Designing a small helical binder for a YlbF family regulator

A tyrosine stood out on the helical face of our target, a YlbF family regulator from Eubacteriales. Its ring offered a broad surface for packing, its hydroxyl offered a hydrogen bond, and the starting design, a 63-residue minibinder, laid its second helix against it. All the structures and binding effects that follow came from computation, and none from measurement.

Target sequence: MVEDTARRLAEELIKSEYAQKLIAAKKAYDEDLEAQNMVQEYIDMQNKFQNRLATEDVSEEEKDKFYNDINDLNNTIKARESSGGLYRSESDFNEYMQSVYGIISTAVQNAIVPDGGCSGSCSSCGGCH

Starting binder: SIDEIVEAHMNSLYFKLTFGNLTEKQKEELKEEFKKLLEEAGDNPVLAIKEFYIYAAELAKRQ

Here is the predicted structure of the unmutated complex.
Amino acid sequence: MVEDTARRLAEELIKSEYAQKLIAAKKAYDEDLEAQNMVQEYIDMQNKFQNRLATEDVSEEEKDKFYNDINDLNNTIKARESSGGLYRSESDFNEYMQSVYGIISTAVQNAIVPDGGCSGSCSSCGGCH
Amino acid sequence: SIDEIVEAHMNSLYFKLTFGNLTEKQKEELKEEFKKLLEEAGDNPVLAIKEFYIYAAELAKRQ
Repeated sequence: MVEDTARRLAEELIKSEYAQKLIAAKKAYDEDLEAQNMVQEYIDMQNKFQNRLATEDVSEEEKDKFYNDINDLNNTIKARESSGGLYRSESDFNEYMQSVYGIISTAVQNAIVPDGGCSGSCSSCGGCH
Repeated sequence: SIDEIVEAHMNSLYFKLTFGNLTEKQKEELKEEFKKLLEEAGDNPVLAIKEFYIYAAELAKRQ
């Protein structure tokens, strides 16, 4: 019963516009090697700079240049249709999932701890007195 | 599985671009905390996922 309902929920999530946009965006990103190269460059820049901070003295001017370069690349990746689409679709789908699970959590909590449980003037909770 | 959920979120483009400023040490701490939250959540991962992104955002602010 509950497991069947969970399967139906998963099917509806996969059929949702949010999931379909994510699937399409992932496909577009997988076909865009330049976008993938920029993302790898972004990761490599972050890792190299973090290693330098851990092992060397880095001037404030070098830090400022790095942050500007990394921000520029981040914005370029987000502006590109394939990678920007994937970024937004991932964000949108995660928010959608959180919303759906929030509805489930609220409904279950209300069923387990009914309004006016044992802490109020609840006629349905005869044992609380 | 928990490992699959963790990898899916931490390897996403969204995470890489939003929390790329986290150090490898911070990312490892975040990964372990996410695993703990998911283990405690059982069949309901929603709170664990919310806490993961809240904690990631707090770590990113400290940079």

That residue was the target's Tyr87, and the binder's Leu13, Tyr14 and Leu17 gathered around it. The loop after helix 2 formed backbone hydrogen bonds with the target's Gln46 and Gln50, while helix 4 met a second patch at the target's Gln98 and Tyr101. Each round made replacements in the best binder so far, which we call the template.

Round 1. D3E and P45V left the modelled interaction about as strong as before. Neither position, in helix 1 and helix 4 respectively, held a steady contact before or after. Nearby, the binder's Val46 gained packing against target Met97, and its Leu47 against target Tyr101, but this brought no clear benefit. The starting design remained the template.

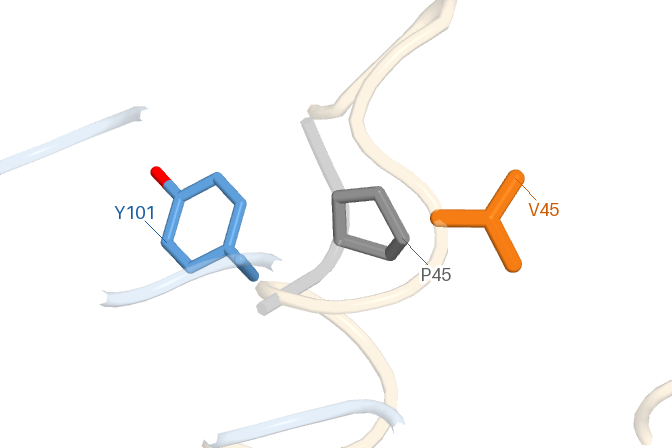
P45V is shown near target Tyr101, with the old side chain gray, the new one orange and the target residue blue. The close-ups each come from a single predicted structure, whose polar contacts are dashed; the description keeps to bonds found in a majority of the models.

Round 2. With L22I and I49Y, the modelled interaction got weaker. Leu22 in the binder's loop had made a backbone hydrogen bond with target Gln50, and Ile49 in helix 4 had only grazed target Asn94 and Gln98. The variant could not be placed reliably on the target. Branching close to the loop backbone, or the bulk of the new ring, may have been responsible.

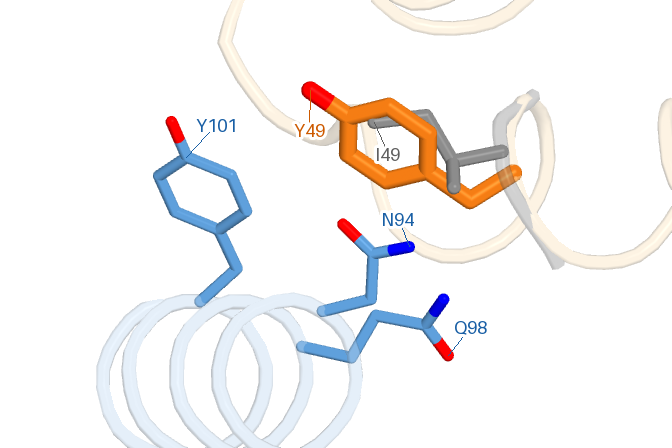
I49Y is shown with target Asn94, Gln98 and Tyr101.

Round 3. K16D, T18M and I49N made the modelled interaction much weaker. The binder's Lys16 had rested against target Ile43, whereas its Thr18 and Ile49 had made only glancing contacts. No dependable pose emerged. Lysine can pack through its long hydrocarbon stem, which aspartate lacks, so lost packing was one plausible cause.

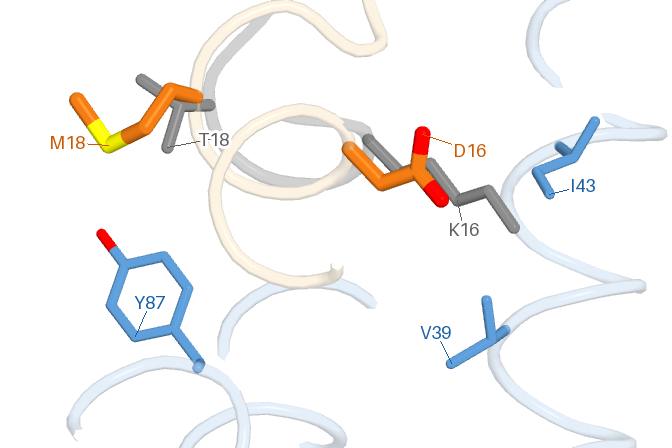
K16D and T18M are laid onto the template's pose beside target Val39, Ile43 and Tyr87.

Round 4. Two loop replacements, N21Y and N44D, weakened the modelled interaction. The binder's Asn21 had formed a backbone hydrogen bond with target Gln50, and its Asn44 had brushed target Ser105. The new binding position was uncertain. A side chain can influence a backbone bond by altering a loop's preferred shape, and the bulky tyrosine may have done so.

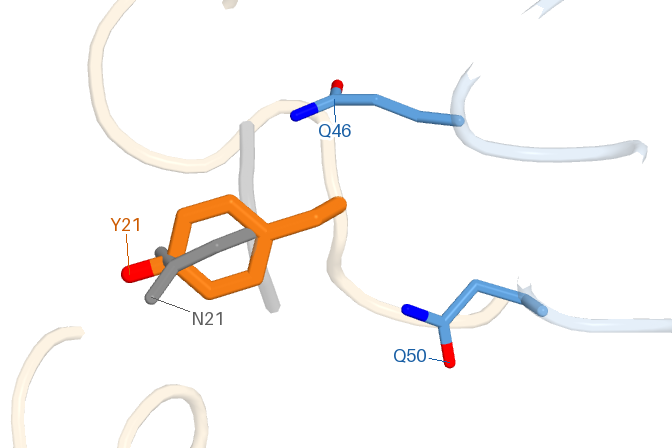
N21Y appears beside target Gln46 and Gln50.

Round 5. After L17H and G20I, the modelled interaction was far weaker. The binder's Leu17 had nestled among target Tyr42, Ile77, Lys78 and Tyr87, with a backbone hydrogen bond to Asn74, and its Gly20 had made a backbone bond to target Gln46. The variant found no convincing placement. Histidine was probably a poor match for that largely nonpolar pocket, and isoleucine may have restricted a turn that glycine made easily.

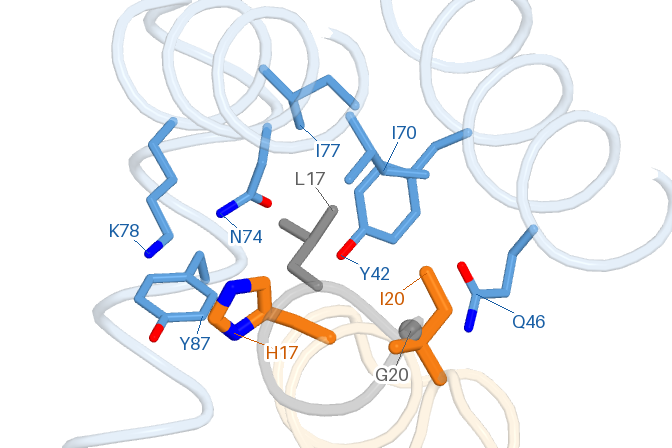
L17H and G20I are shown among target residues including Tyr42, Gln46, Ile77 and Tyr87.

Round 6. N21D, L22Q, E24L and N44S together gave a weaker modelled interaction. Binder positions 21 and 22 had both held target Gln50 through backbone bonds, while positions 24 and 44 lay at the fringe. Disturbance of the loop was a reasonable guess, but there was no trustworthy pose to check it against.

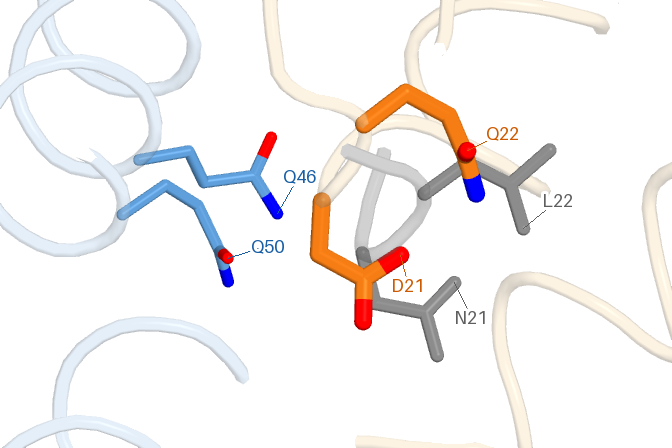
N21D and L22Q are drawn with target Gln46 and Gln50.

Round 7. With N21Q and E24Q, the strength of the modelled interaction was essentially unchanged. The binder's Gln21 kept the backbone bond to target Gln50, and its Gln24, in helix 3, just skimmed that same residue. The loop apparently tolerated a longer neutral amide. The starting design was still the template.

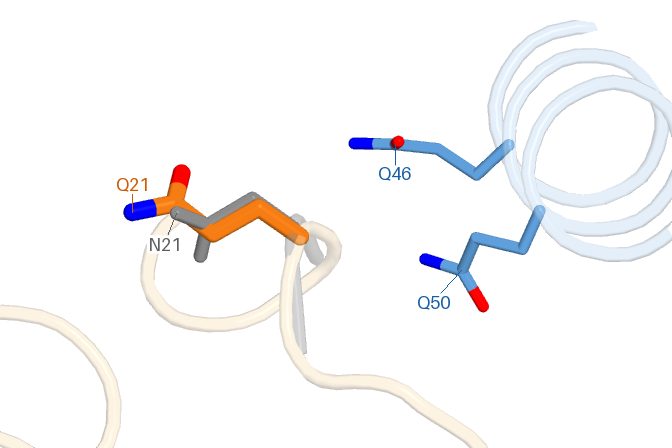
N21Q is shown next to target Gln46 and Gln50.

Round 8. Y14N, L17Y, T23E and Y53L weakened the modelled interaction greatly. The binder's Tyr14 had lain against target Tyr87, Glu90 and Ser91, its Thr23 against target Gln50, and its Tyr53 only lightly against target Asn94. The variant's placement was unresolved. Removing a ring at position 14 while crowding one into the pocket at position 17 could have spoiled the fit of helix 2.

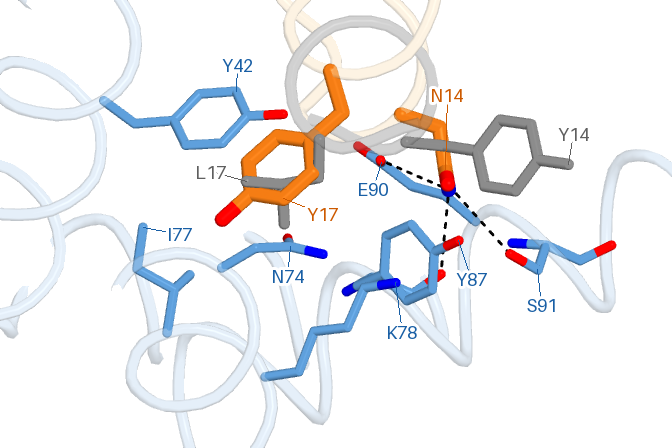
L17Y and Y14N are drawn with target residues including Tyr42, Ile77, Tyr87 and Glu90.

Round 9. The replacements L22R, N44Y, I49L and Y53Q left the modelled interaction weaker. Of the original binder residues, only Leu22 had made a substantial contact, its backbone bond to target Gln50. With no reliable new pose, the contacts did not reveal which replacement mattered.

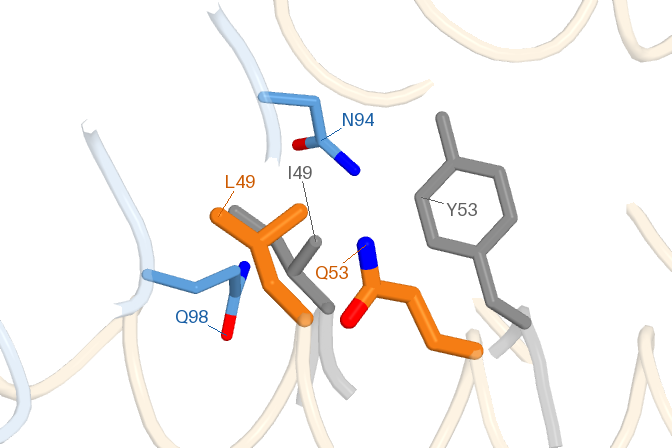
Y53Q and I49L are laid onto the template's pose near target Asn94 and Gln98.

Round 10. Y14F, T23N, V46E and I49K came together, and the modelled interaction weakened. The binder's Val46 had packed against target Gln98 and Tyr101, and the variant had no well-defined position. Phenylalanine kept the ring at binder position 14 but dropped its hydroxyl, the loop lost its threonine, and helix 4 took on two charges. Any of these might have contributed.

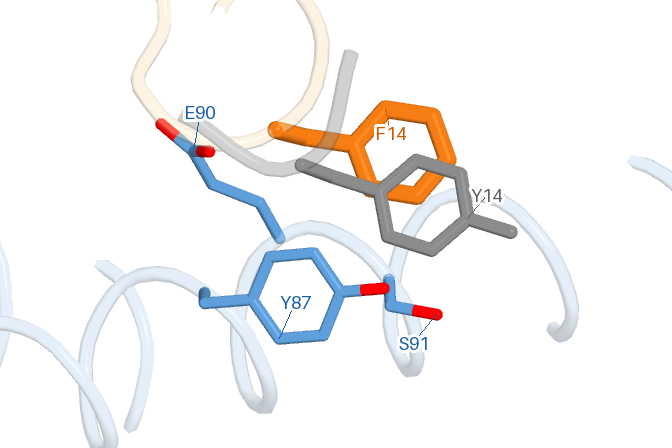
Y14F appears with target Tyr87, Glu90 and Ser91.

Round 11. S12H and Y14T produced a weaker modelled interaction. The binder's Ser12 had scarcely reached target Glu90, whereas its Tyr14 had both packed there and formed a backbone bond. No secure pose was found. Threonine probably could not cover the surface that tyrosine had, although the added histidine could also have interfered.

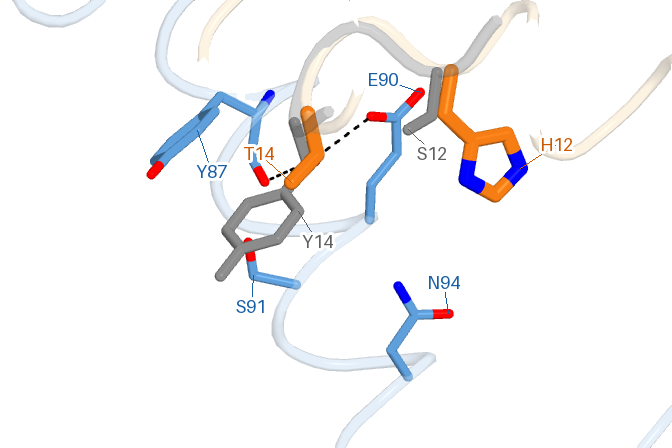
Y14T and S12H are shown with target Tyr87, Glu90, Ser91 and Asn94.

Round 12. With T18N and V46E, the modelled interaction got stronger. Where the binder's Thr18 had only grazed target Tyr87, Asn18 packed against it and formed a hydrogen bond, a natural pairing of amide and phenol. The binder's Glu46 packed against target Met97 and Tyr101, where valine had met Gln98 and Tyr101. The backbone bond between binder Gly20 and target Gln46 was lost. V46E had also appeared in round 10, so its companions evidently mattered, and neither replacement could take sole credit here. This variant became the template.

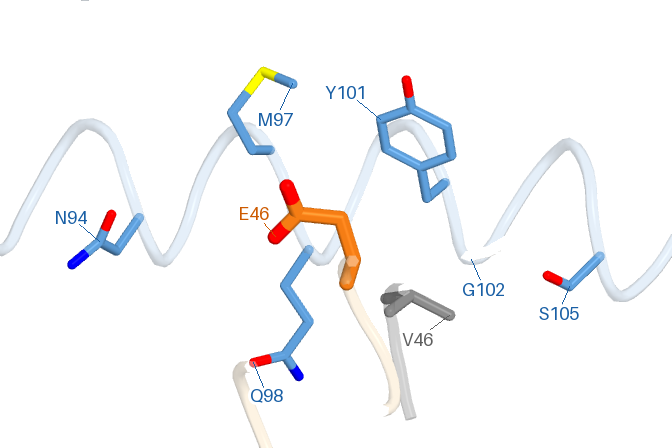
V46E is shown among target residues including Met97, Gln98 and Tyr101.

Round 13. K36E, P45T and I54E made the modelled interaction much stronger. None of these positions in helices 3 and 4 held a steady target contact before or after. However, the binder's Asn44 now packed against target Tyr101 and hydrogen-bonded to it. Removing the neighbouring proline may have let the loop settle differently, but P45V had brought no gain in round 1, so proline removal alone was an incomplete explanation. All three replacements were carried forward.

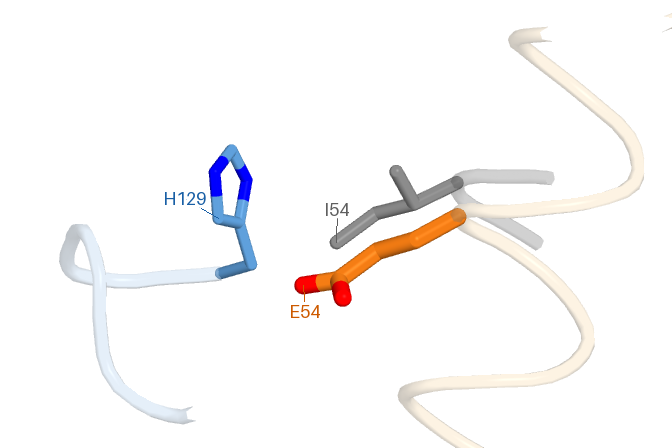
I54E is drawn with target His129.

Round 14. After N44Y and E46M, the modelled interaction was much weaker. In the template, binder Asn44 had hydrogen-bonded to target Tyr101, and the side chain of binder Glu46 to target Gln98. The new residues kept the packing and a backbone bond to Gln98, and binder Asp43 gained a backbone bond to target Tyr101, but both side-chain bonds disappeared. This suggested that the patch needed polar partners as well as packing. The template stayed as it was.

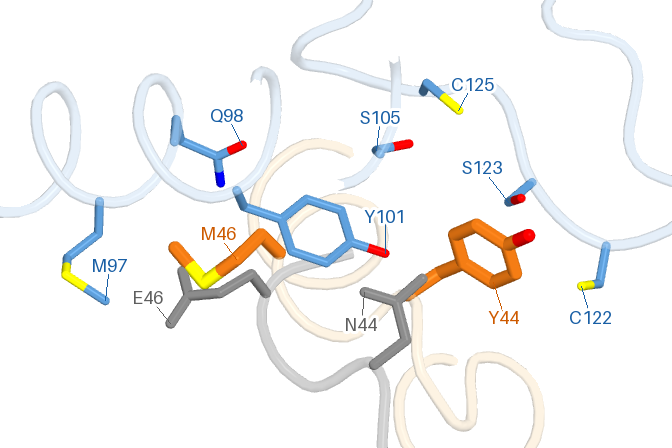
E46M and N44Y appear with target residues including Met97, Gln98, Tyr101 and Ser105.

Round 15. K16E and L22K sharply weakened the modelled interaction. They altered the binder residues that had met target Ile43 and Gln50, and the variant could not be positioned with confidence. As in round 3, an acid at position 16 accompanied a large loss, hinting that lysine suited this edge better, though neither acid was tried alone.

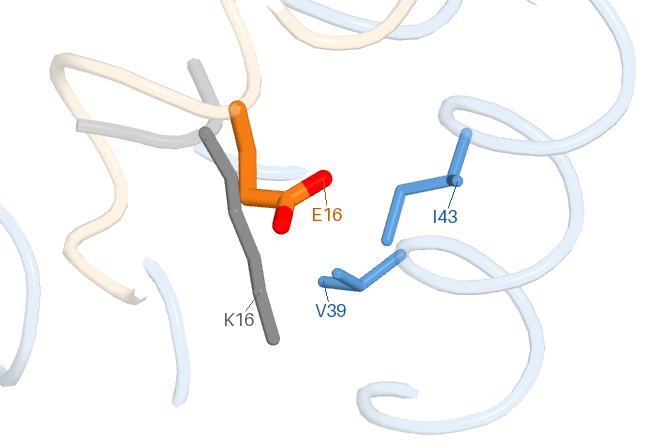
K16E is laid onto the template's pose beside target Val39 and Ile43.

Round 16. L13Q, K50D, E51D and E54R gave a far weaker modelled interaction. The binder's Leu13 had sat among target Val39, Ser83, Leu86 and Tyr87, while the three helix 4 positions had made little or no contact. No credible pose remained. A polar amide in that mostly hydrophobic hollow was a likely cause, although the two charge reversals could also have mattered.

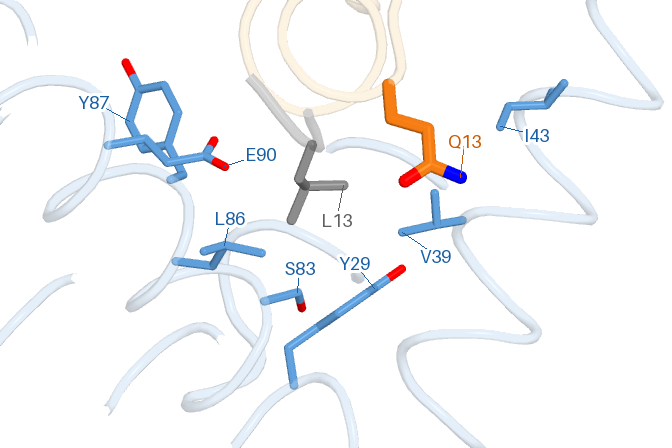
L13Q is shown among target residues including Val39, Ser83, Leu86 and Tyr87.

Round 17. E4A, E24K, E33K and A60Q strengthened the modelled interaction. The binder's Glu24 had brushed target Asn47 and Gln50, and Lys24 brushed only Gln50. The other positions had no lasting contact before or after, so the contacts did not explain the gain. An effect on helix stability or charge distribution was possible. This variant became the template.

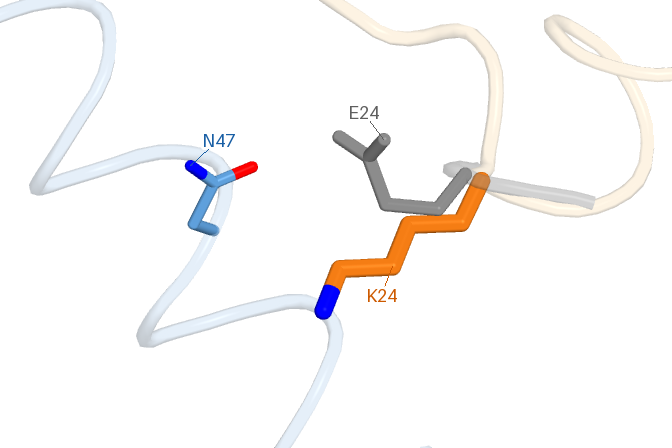
E24K appears beside target Asn47.

Round 18. With S12N, G20A and N21L, the modelled interaction became far weaker. The binder adopted a different pose, in which its Asn12 packed against target Tyr42 and Gln46 and its Ala20 grazed target Glu90. Position 21 lost its backbone bond to target Gln50 and held no steady contact. The replacements may have reshaped the loops that helped orient helix 2, and they were not kept.

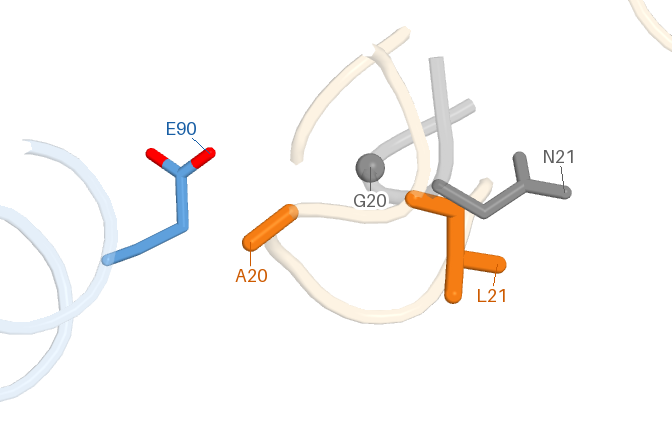
N21L and G20A are shown with target Glu90, with the old binder laid onto the new pose.

The best design overall was the template from round 17: SIDAIVEAHMNSLYFKLNFGNLTKKQKEELKEKFKELLEEAGDNTELAIKEFYEYAAELQKRQ

It carried T18N and V46E from round 12, K36E, P45T and I54E from round 13, and E4A, E24K, E33K and A60Q from round 17. Its modelled interaction was much stronger than that of the starting design, and its interface was predicted with confidence.

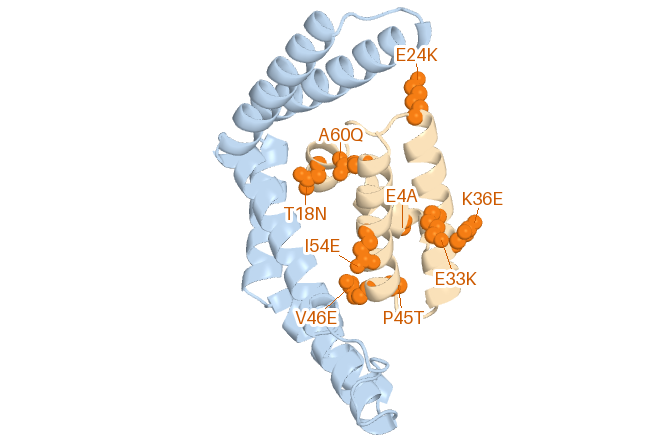
The whole final complex is shown with the target pale blue, the binder pale orange and the side chains that differ from the start as orange spheres.

So what did this target want from a binder? The predictions favored a helix fitted around target Tyr87, with leucines at binder positions 13 and 17, tyrosine at 14 and a small hydrogen-bonding amide at 18, plus lysine at 16 against target Ile43. In the following loop they favored glycine at 20, a neutral amide at 21 and leucine at 22, preserving the backbone bonds to target Gln50. At the second patch they favored side chains that could both pack and hydrogen-bond, with binder Asn44 and Glu46 meeting target Met97, Gln98 and Tyr101, and binder Lys50 packing alongside.

The predictions went against variants with polar or aromatic substitutes for the helix 2 leucines, acids at 16, larger residues at 20, or bulky packing in place of the hydrogen bonds at 44 and 46. Some gains came from positions outside the interface, which made those worth exploring too. Because every round combined replacements, each of these preferences remained an inference about the individual position.